# Substitutions in an antibody Fv against XisI

The target is the bacterial protein XisI. The binding site centers on the end of a helix and the loop that follows it, together with neighboring strands and loops.

Target sequence: MGKMEKHKIIVTKVVKEIAQFGSTPFEGVETQIIIDQEHGHYLLYNSGWHNNHRNYGCYLHLQVKPDGKVWVQHDGTNLDIASELVNKGIPASDIVLEFQAPYKREFLKVAA

Starting Fv, heavy and light chains: VH: QVQLQESGPGLVKPSQTLSLTCSFSGFSLSTRGMVVGWIRQPSGKGLEWLAYIKQDEYTDYNPSLKSRLTISKDTSKNQVSLKITSVTAADTAVYFCARVEFRYFAYWGQGTLVTVSS VL: DIQMTQSTSSLSASVGDRVTITCRASQRISKYLAWYQQKPGKAVKLLIYYASKLQSGVPSRFSGSGSGTDYTLTISSLQQEDFATYFCQQSYNFRPTFGQGTKLEIK

Predicted complex (target, then binder):
Amino acid sequence: MGKMEKHKIIVTKVVKEIAQFGSTPFEGVETQIIIDQEHGHYLLYNSGWHNNHRNYGCYLHLQVKPDGKVWVQHDGTNLDIASELVNKGIPASDIVLEFQAPYKREFLKVAA
Amino acid sequence: QVQLQESGPGLVKPSQTLSLTCSFSGFSLSTRGMVVGWIRQPSGKGLEWLAYIKQDEYTDYNPSLKSRLTISKDTSKNQVSLKITSVTAADTAVYFCARVEFRYFAYWGQGTLVTVSS
Amino acid sequence: DIQMTQSTSSLSASVGDRVTITCRASQRISKYLAWYQQKPGKAVKLLIYYASKLQSGVPSRFSGSGSGTDYTLTISSLQQEDFATYFCQQSYNFRPTFGQGTKLEIK
Repeated sequence: MGKMEKHKIIVTKVVKEIAQFGSTPFEGVETQIIIDQEHGHYLLYNSGWHNNHRNYGCYLHLQVKPDGKVWVQHDGTNLDIASELVNKGIPASDIVLEFQAPYKREFLKVAA
Repeated sequence: QVQLQESGPGLVKPSQTLSLTCSFSGFSLSTRGMVVGWIRQPSGKGLEWLAYIKQDEYTDYNPSLKSRLTISKDTSKNQVSLKITSVTAADTAVYFCARVEFRYFAYWGQGTLVTVSS
Repeated sequence: DIQMTQSTSSLSASVGDRVTITCRASQRISKYLAWYQQKPGKAVKLLIYYASKLQSGVPSRFSGSGSGTDYTLTISSLQQEDFATYFCQQSYNFRPTFGQGTKLEIK
């Protein structure tokens, strides 16, 4: 089993576990798990209606790329998602936090 | 660092309206899906959930108190307010605001005591 | 409403002890249960969510377990700073309710 396939199995377990936590305190909103195994995309969506307001949107997006790296494309969970992945066996060197803005990285370089 | 702080009148007379403010830092209620809630604790008793407010101004209230509660927000000031009308001695409690994550109160203020007395 | 019962209101133990605090729901709550620590004059602290998941920044000596109606919080080696009141909370039916609290006193 290659590195990409091992990481896909781990990420699948992680997103399914997070989906169980109950993503919102509001009745009528469900969590939907959306997985594209071929291209390595793992998403959690809130989807529903409450008092005639639409609650719909992605709150977690993980991507396993062909090189086996796991990209955190979006994390609206306020979990330490990198630590969750490391605890499940994904090396920290294989985790990329894409959602951080490039200007924040450039500011840190200038300050150093 | 996430911090919340409650402020209130300390003392309120029966039948008046109790107004509370939650001021917070380290997050914004403009963030999609963000939720703040209010909880109270009468002296020596258990905690009671009062209300939630979400970033899009959707609200939910404890059904036993719903007719007397109004929650609102001022996103530009990083504040959430709670009003309780027609107070009685039963409303004497420490009042907390909290940031909600999933279905749990992840970060709390220190609480503010409100006493309802003649 | 789902009633949460903590049958022990006060518990005494020594530093280093293993302490277990229990909580029972009036119906099955599918692990939608949290544990909180409350100290006088301080903000309440979330310890455990979803029955067994440790909140970030909480020491690993705290753990949670349970399913159905019966849930437990365990402190594996009690420390001086663990003197506090502990509350459980269910969030199964979107109307959170809390246990009455268990006060942990260190001998």

All structures and binding effects here are computed, not measured. Numbering is sequential along each chain. Antibody residues are labeled heavy or light, and unlabeled residues belong to the target. Each mutant is made from, and compared with, the baseline: the best design so far.

## Heavy R32->K

Heavy R32, in CDR-H1, hydrogen-bonds to the backbone of target C58. In the lysine mutant, predicted binding is greatly diminished.

No reliable pose emerges. Lysine keeps the charge, so charge alone does not seem to suffice, but the contacts do not explain so large a loss.

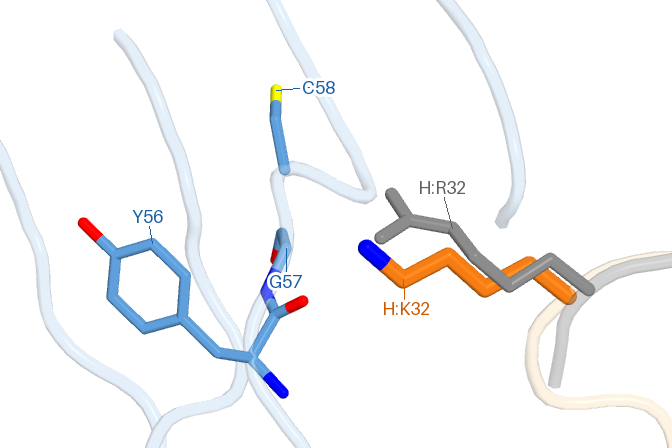
Heavy R32->K laid onto the baseline pose, with the old side chain in gray, the new one in orange and target Y56, G57 and C58 in blue. These views use one predicted model apiece and draw its polar contacts as dashes; the text goes by what most predictions agree on, which may be fewer bonds.

## Light Y32->N

Light Y32, in CDR-L1, hydrogen-bonds to the backbone of target Q20 and rests against F21. With asparagine, predicted affinity is compromised.

The mutant's placement is uncertain. A short amide may suit the surroundings of F21 poorly, though this does not show that the tyrosine's contacts are essential.

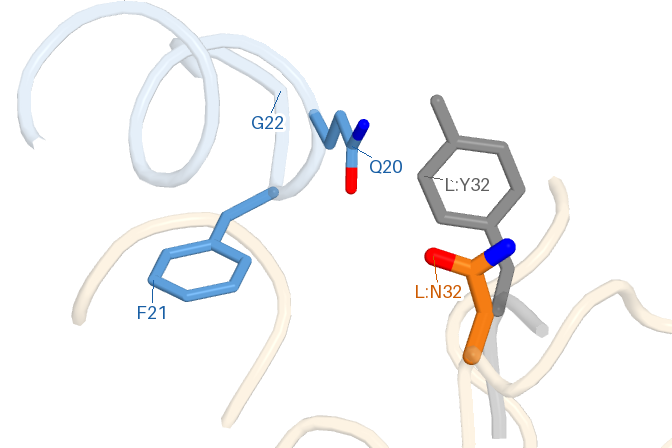
Light Y32->N beside target Q20, F21 and G22.

## Light Y50->M

Light Y50, in CDR-L2, lies against target Q20 and F21. The prediction flags methionine as a possible large loss of affinity.

The complex cannot be modelled with confidence. A flat, rigid ring probably covers F21 better than a flexible chain does.

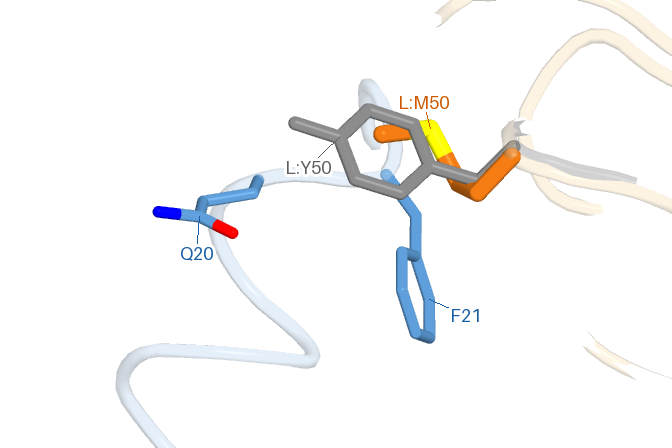
Light Y50->M laid onto the baseline pose, with target Q20 and F21.

## Heavy Y104->M

Heavy Y104, in CDR-H3, only grazes target F21. The computed consequence of methionine for complex formation is a large loss.

There is no dependable pose, and so slight a contact hardly accounts for the result. The tyrosine may support the shape of CDR-H3.

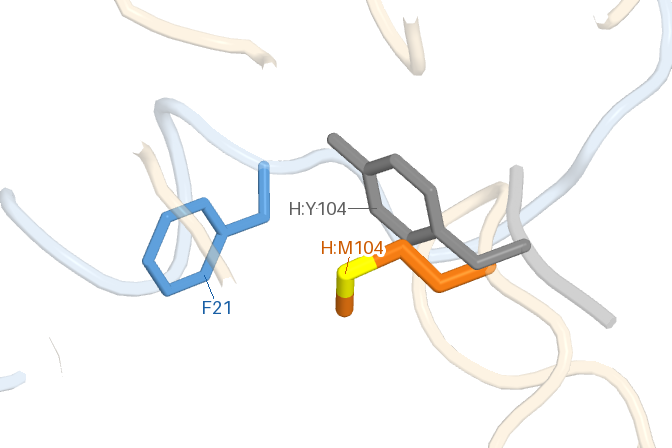
Heavy Y104->M near target F21.

## Heavy T59->L

Heavy T59, in CDR-H2, makes marginal contact with target N51. With leucine, the antibody's predicted hold loosens sharply.

No clear binding mode shows why. Threonine is beta-branched and favors extended backbones, so replacing it may disturb the local structure.

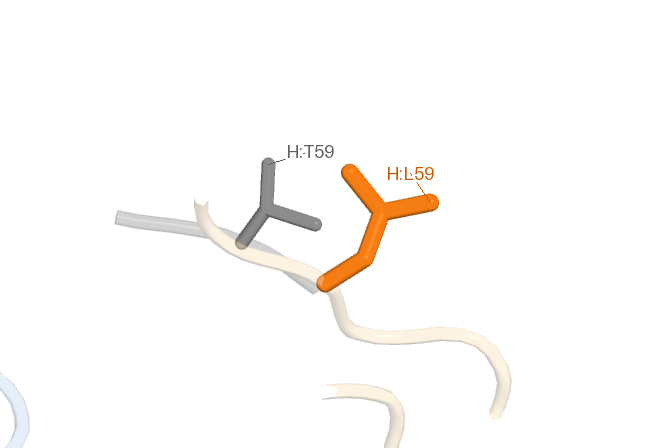
Heavy T59->L, with no target residue close enough to draw.

## Heavy E101->R

Heavy E101, in CDR-H3, touches target N78 and hydrogen-bonds to it. In the arginine mutant, predicted binding is enhanced, and this design becomes the baseline.

Arginine lies along T77, N78 and L79 and hydrogen-bonds to the N78 backbone. Its longer chain likely helps by covering more of this loop, while its guanidinium group can donate hydrogen bonds. The gain comes even though heavy R32 loses its bond to C58.

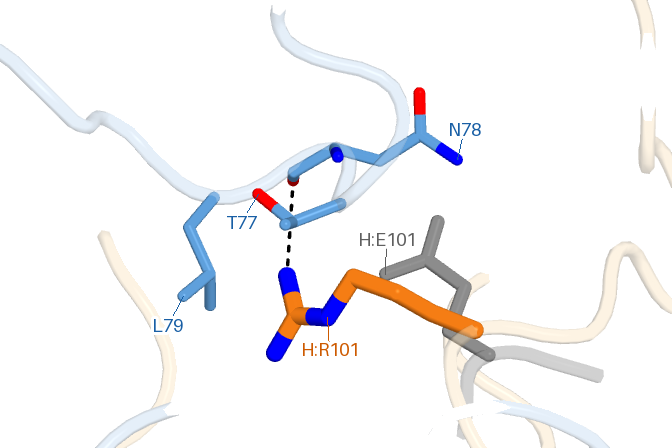
Heavy E101->R beside target T77, N78 and L79.

## Heavy E57->D

Heavy E57, in CDR-H2, has no persistent contact with the target. With aspartate, predicted affinity is essentially unaltered, and the baseline stays.

Aspartate makes no lasting contact either. Shortening an unengaged side chain while keeping its charge probably changes little.

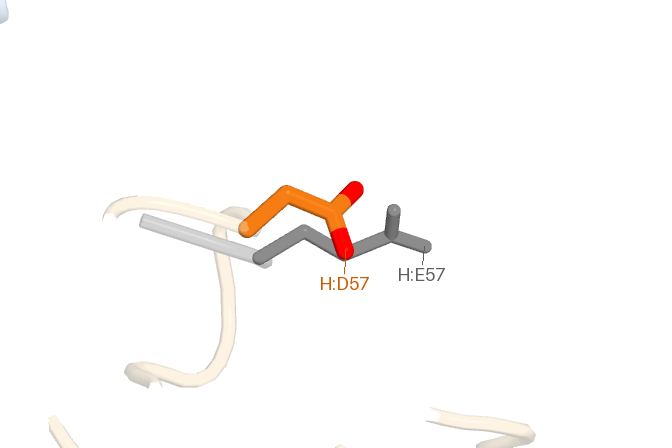
Heavy E57->D, with no target residue within drawing range.

## Heavy Y52->L

Heavy Y52, in CDR-H2, sits against target P25 and F26. Leucine is flagged for a steep drop in predicted affinity.

The mutant has no trustworthy pose. Aromatic faces pair well with proline and phenylalanine rings, and leucine probably cannot reproduce that fit despite being hydrophobic.

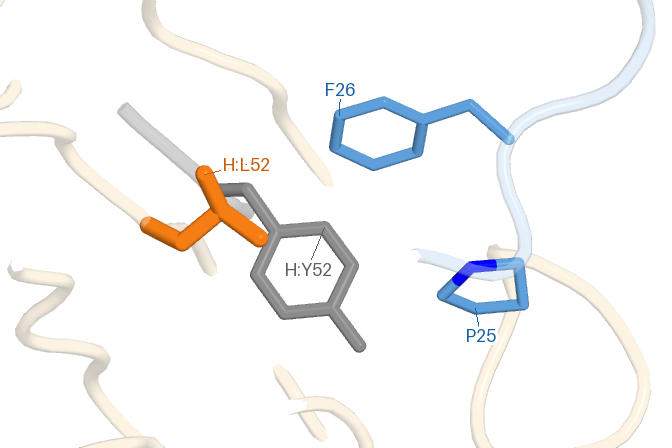
Heavy Y52->L beside target P25 and F26.

## Light F94->I

Light F94, in CDR-L3, contacts target P25, F26 and E27. For complex formation, isoleucine brings a large predicted loss.

Its contacts cannot be assigned reliably. As with heavy Y52, this target loop seems to prefer a broad ring to a branched aliphatic group.

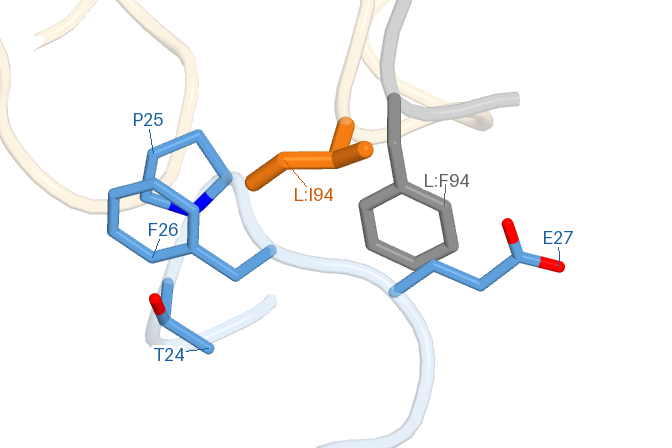
Light F94->I laid onto the baseline pose, with target T24, P25, F26 and E27.

## Heavy F102->G

Heavy F102, in CDR-H3, nestles among target I18, F21, G22, S23, T77 and L79. With glycine, the modelled hold on the target loosens greatly.

The antibody adopts a different pose, in which the glycine forms a backbone-to-backbone hydrogen bond with N78. The ring likely serves as an anchor between two parts of the site. Glycine removes it and may also make the loop more flexible.

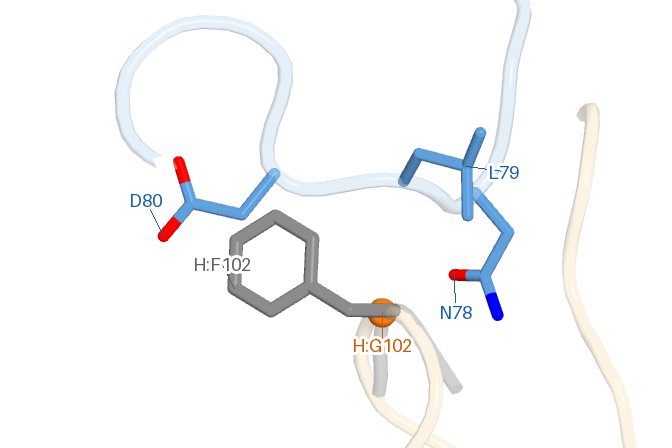
Heavy F102->G with the baseline antibody laid onto the new pose, near target N78, L79 and D80.

## Heavy D56->L

In the current baseline, heavy D56 of CDR-H2 touches target H53 and hydrogen-bonds to it. The leucine mutant shows severely diminished binding in the prediction.

No convincing complex results. A small polar residue may suit both the histidine and the turn of the antibody loop better than a bulkier nonpolar one.

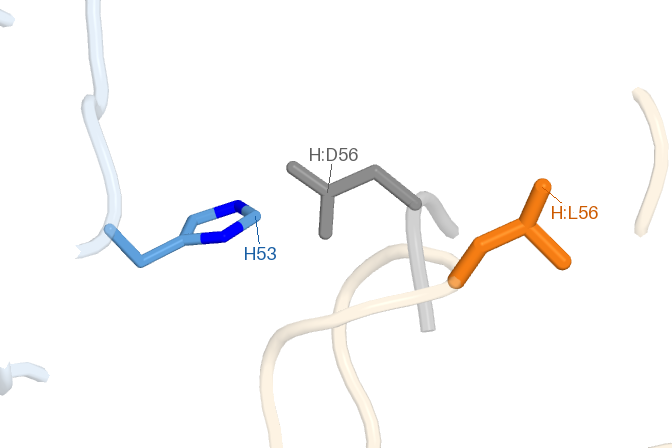
Heavy D56->L laid onto the baseline pose, with target H53.

## Heavy R32->T

Heavy R32 now hydrogen-bonds to the backbone of target Y56. With threonine, predicted affinity stays in the same class, and the substitution is not kept.

Threonine makes no stable contact, and heavy D60 loses a hydrogen bond to H50. Arginine's bond thus appears dispensable here. Lysine fares much worse, but on a different baseline, and the contacts do not explain the contrast.

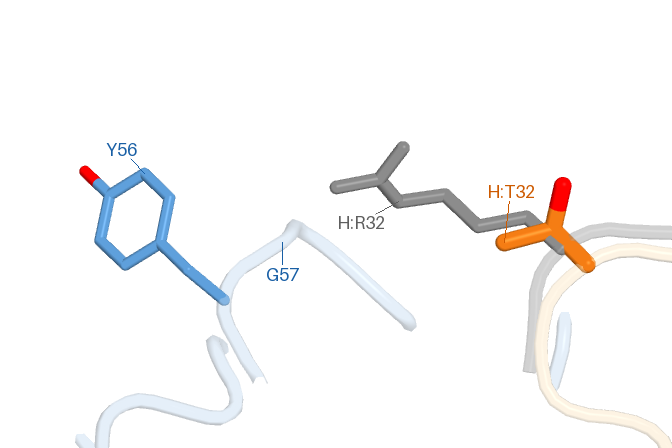
Heavy R32->T near target Y56 and G57.

## Heavy R101->Y

Heavy R101 spans target T77, N78 and L79 and bonds to the N78 backbone. The computation flags tyrosine as a possible affinity loss, so arginine stays.

Tyrosine touches only N78, without the hydrogen bond, and heavy R103 loses contact with G22. Like the original glutamate, it engages less of the loop, suggesting that flexible reach matters more than bulk.

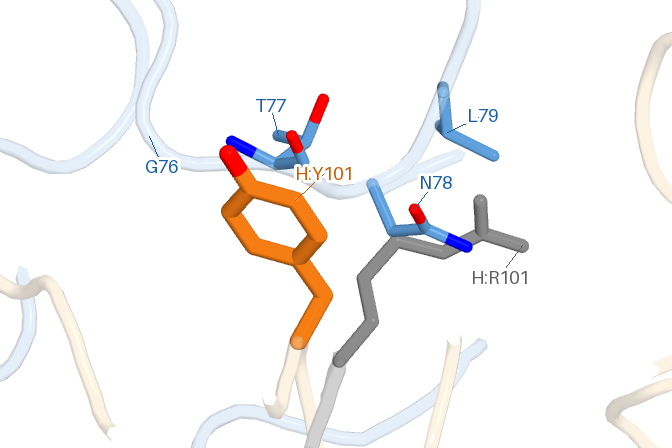
Heavy R101->Y beside target G76, T77, N78 and L79.

## Light Y32->T

In this baseline, light Y32 hydrogen-bonds to the backbone of target Q20. Threonine makes about no difference to predicted complex formation and is not carried forward.

It has no sustained target contact, and the bond from heavy D60 to H50 disappears. The tyrosine therefore seems replaceable. The loss with asparagine may reflect that particular side chain or the earlier baseline, where the ring also contacts F21.

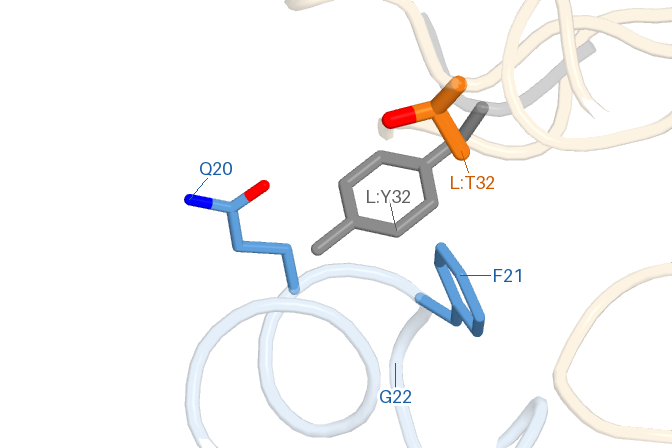
Light Y32->T near target Q20, F21 and G22.

## Heavy M34->Y

Heavy M34, in CDR-H1, just brushes target N78. With tyrosine, the predicted hold loosens.

The ring only skims G76, so its bulk adds little interface and may crowd the antibody's own loops. Heavy D60 loses its bond to H50, but that also happens in neutral mutants and is unlikely to be the whole cause.

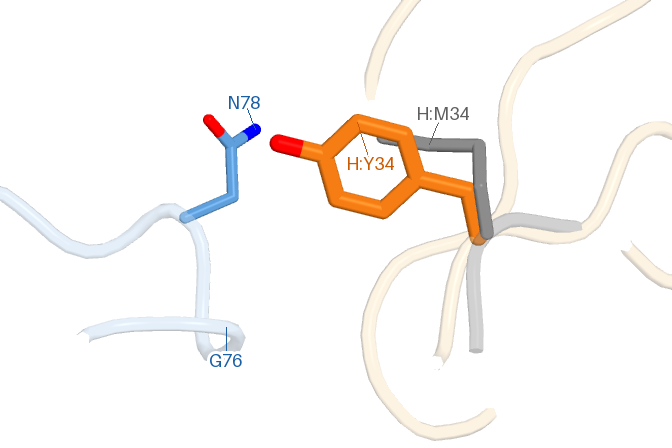
Heavy M34->Y near target G76 and N78.

## Heavy Y58->N

Heavy Y58, in CDR-H2, contacts target F26, H50, N51 and H53, with hydrogen bonds to H50 and N51. In the asparagine mutant, predicted binding is greatly enhanced. It becomes the baseline, retaining heavy R101.

Asparagine still touches F26 and H53 and bonds to H50 and N51, and it adds a bond to the H50 backbone. Elsewhere, heavy T59 gains a backbone hydrogen bond to N51, heavy D60 settles against H50, and heavy V100 meets P25. The bonds from heavy D56 to H53 and heavy D60 to H50 are lost, as is contact between heavy R101 and L79. The compact amide probably lets CDR-H2 seat more closely on this polar patch.

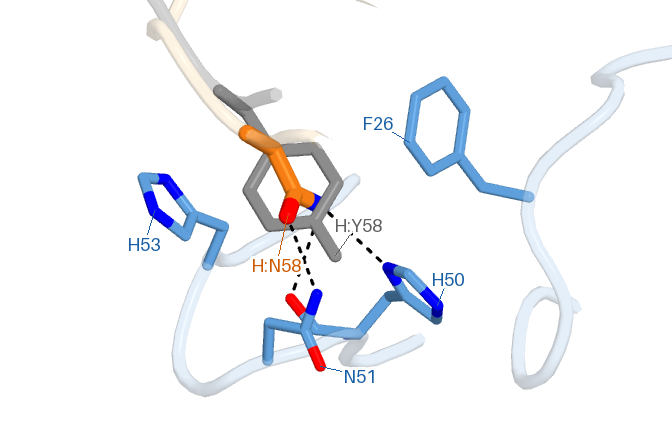
Heavy Y58->N among target F26, H50, N51 and H53.

## Light Y50->T

Light Y50 still rests on target Q20 and F21. With threonine, predicted affinity is badly compromised, and the baseline stands.

Threonine fails to keep contact with the target, and light Y32 loses both its bond to the Q20 backbone and its contact with F21. Together with the methionine result, this suggests that a large ring is needed to seat the light chain on the helix.

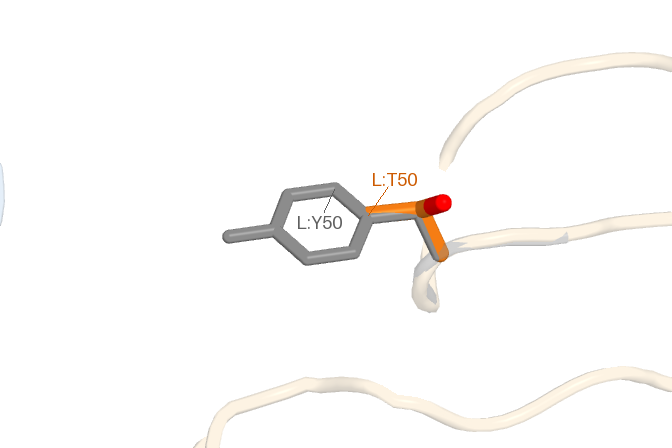
Light Y50->T with the baseline antibody laid onto the new pose and no target residue close enough to draw.

## The design with heavy E101->R and Y58->N

The best design of the series carries heavy E101->R and heavy Y58->N. It is predicted to bind far better than the start, and its interface is modelled with confidence.

Final sequence: VH: QVQLQESGPGLVKPSQTLSLTCSFSGFSLSTRGMVVGWIRQPSGKGLEWLAYIKQDENTDYNPSLKSRLTISKDTSKNQVSLKITSVTAADTAVYFCARVRFRYFAYWGQGTLVTVSS VL: DIQMTQSTSSLSASVGDRVTITCRASQRISKYLAWYQQKPGKAVKLLIYYASKLQSGVPSRFSGSGSGTDYTLTISSLQQEDFATYFCQQSYNFRPTFGQGTKLEIK

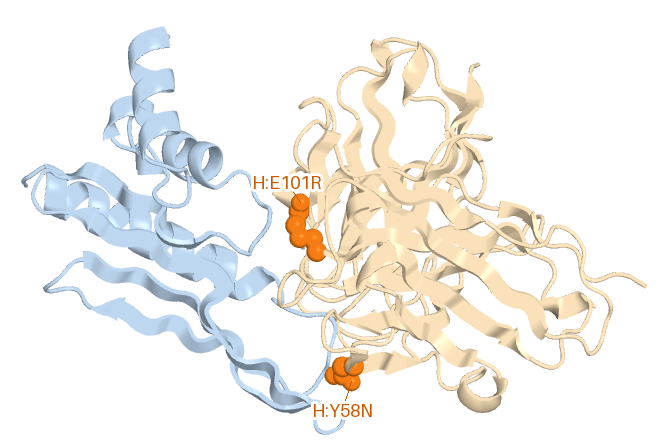
The whole final complex, with the target in pale blue, the antibody in pale orange and the side chains from heavy E101->R and Y58->N as orange spheres.

## What XisI wants from a binder

The predictions favor aromatic side chains on the target's nonpolar features: heavy F102 between F21 and L79, light Y50 on Q20 and F21, and heavy Y52 and light F94 on P25 and F26. Every nonaromatic replacement tried at these positions brings a large predicted loss.

Around these anchors, they favor polar side chains of suitable length: a long arginine at heavy 101 along T77 and N78, a compact asparagine at heavy 58 bonding to H50 and N51, and aspartate over leucine at heavy 56 beside H53.

Aspartate at heavy 57 and threonine at heavy 32 or light 32 appear tolerated, without gain. The predictions argue against lysine at heavy 32 and asparagine at light 32, at least in the starting design. They also favor keeping heavy M34, T59 and Y104, since scant contact with the target does not make a residue safe to replace.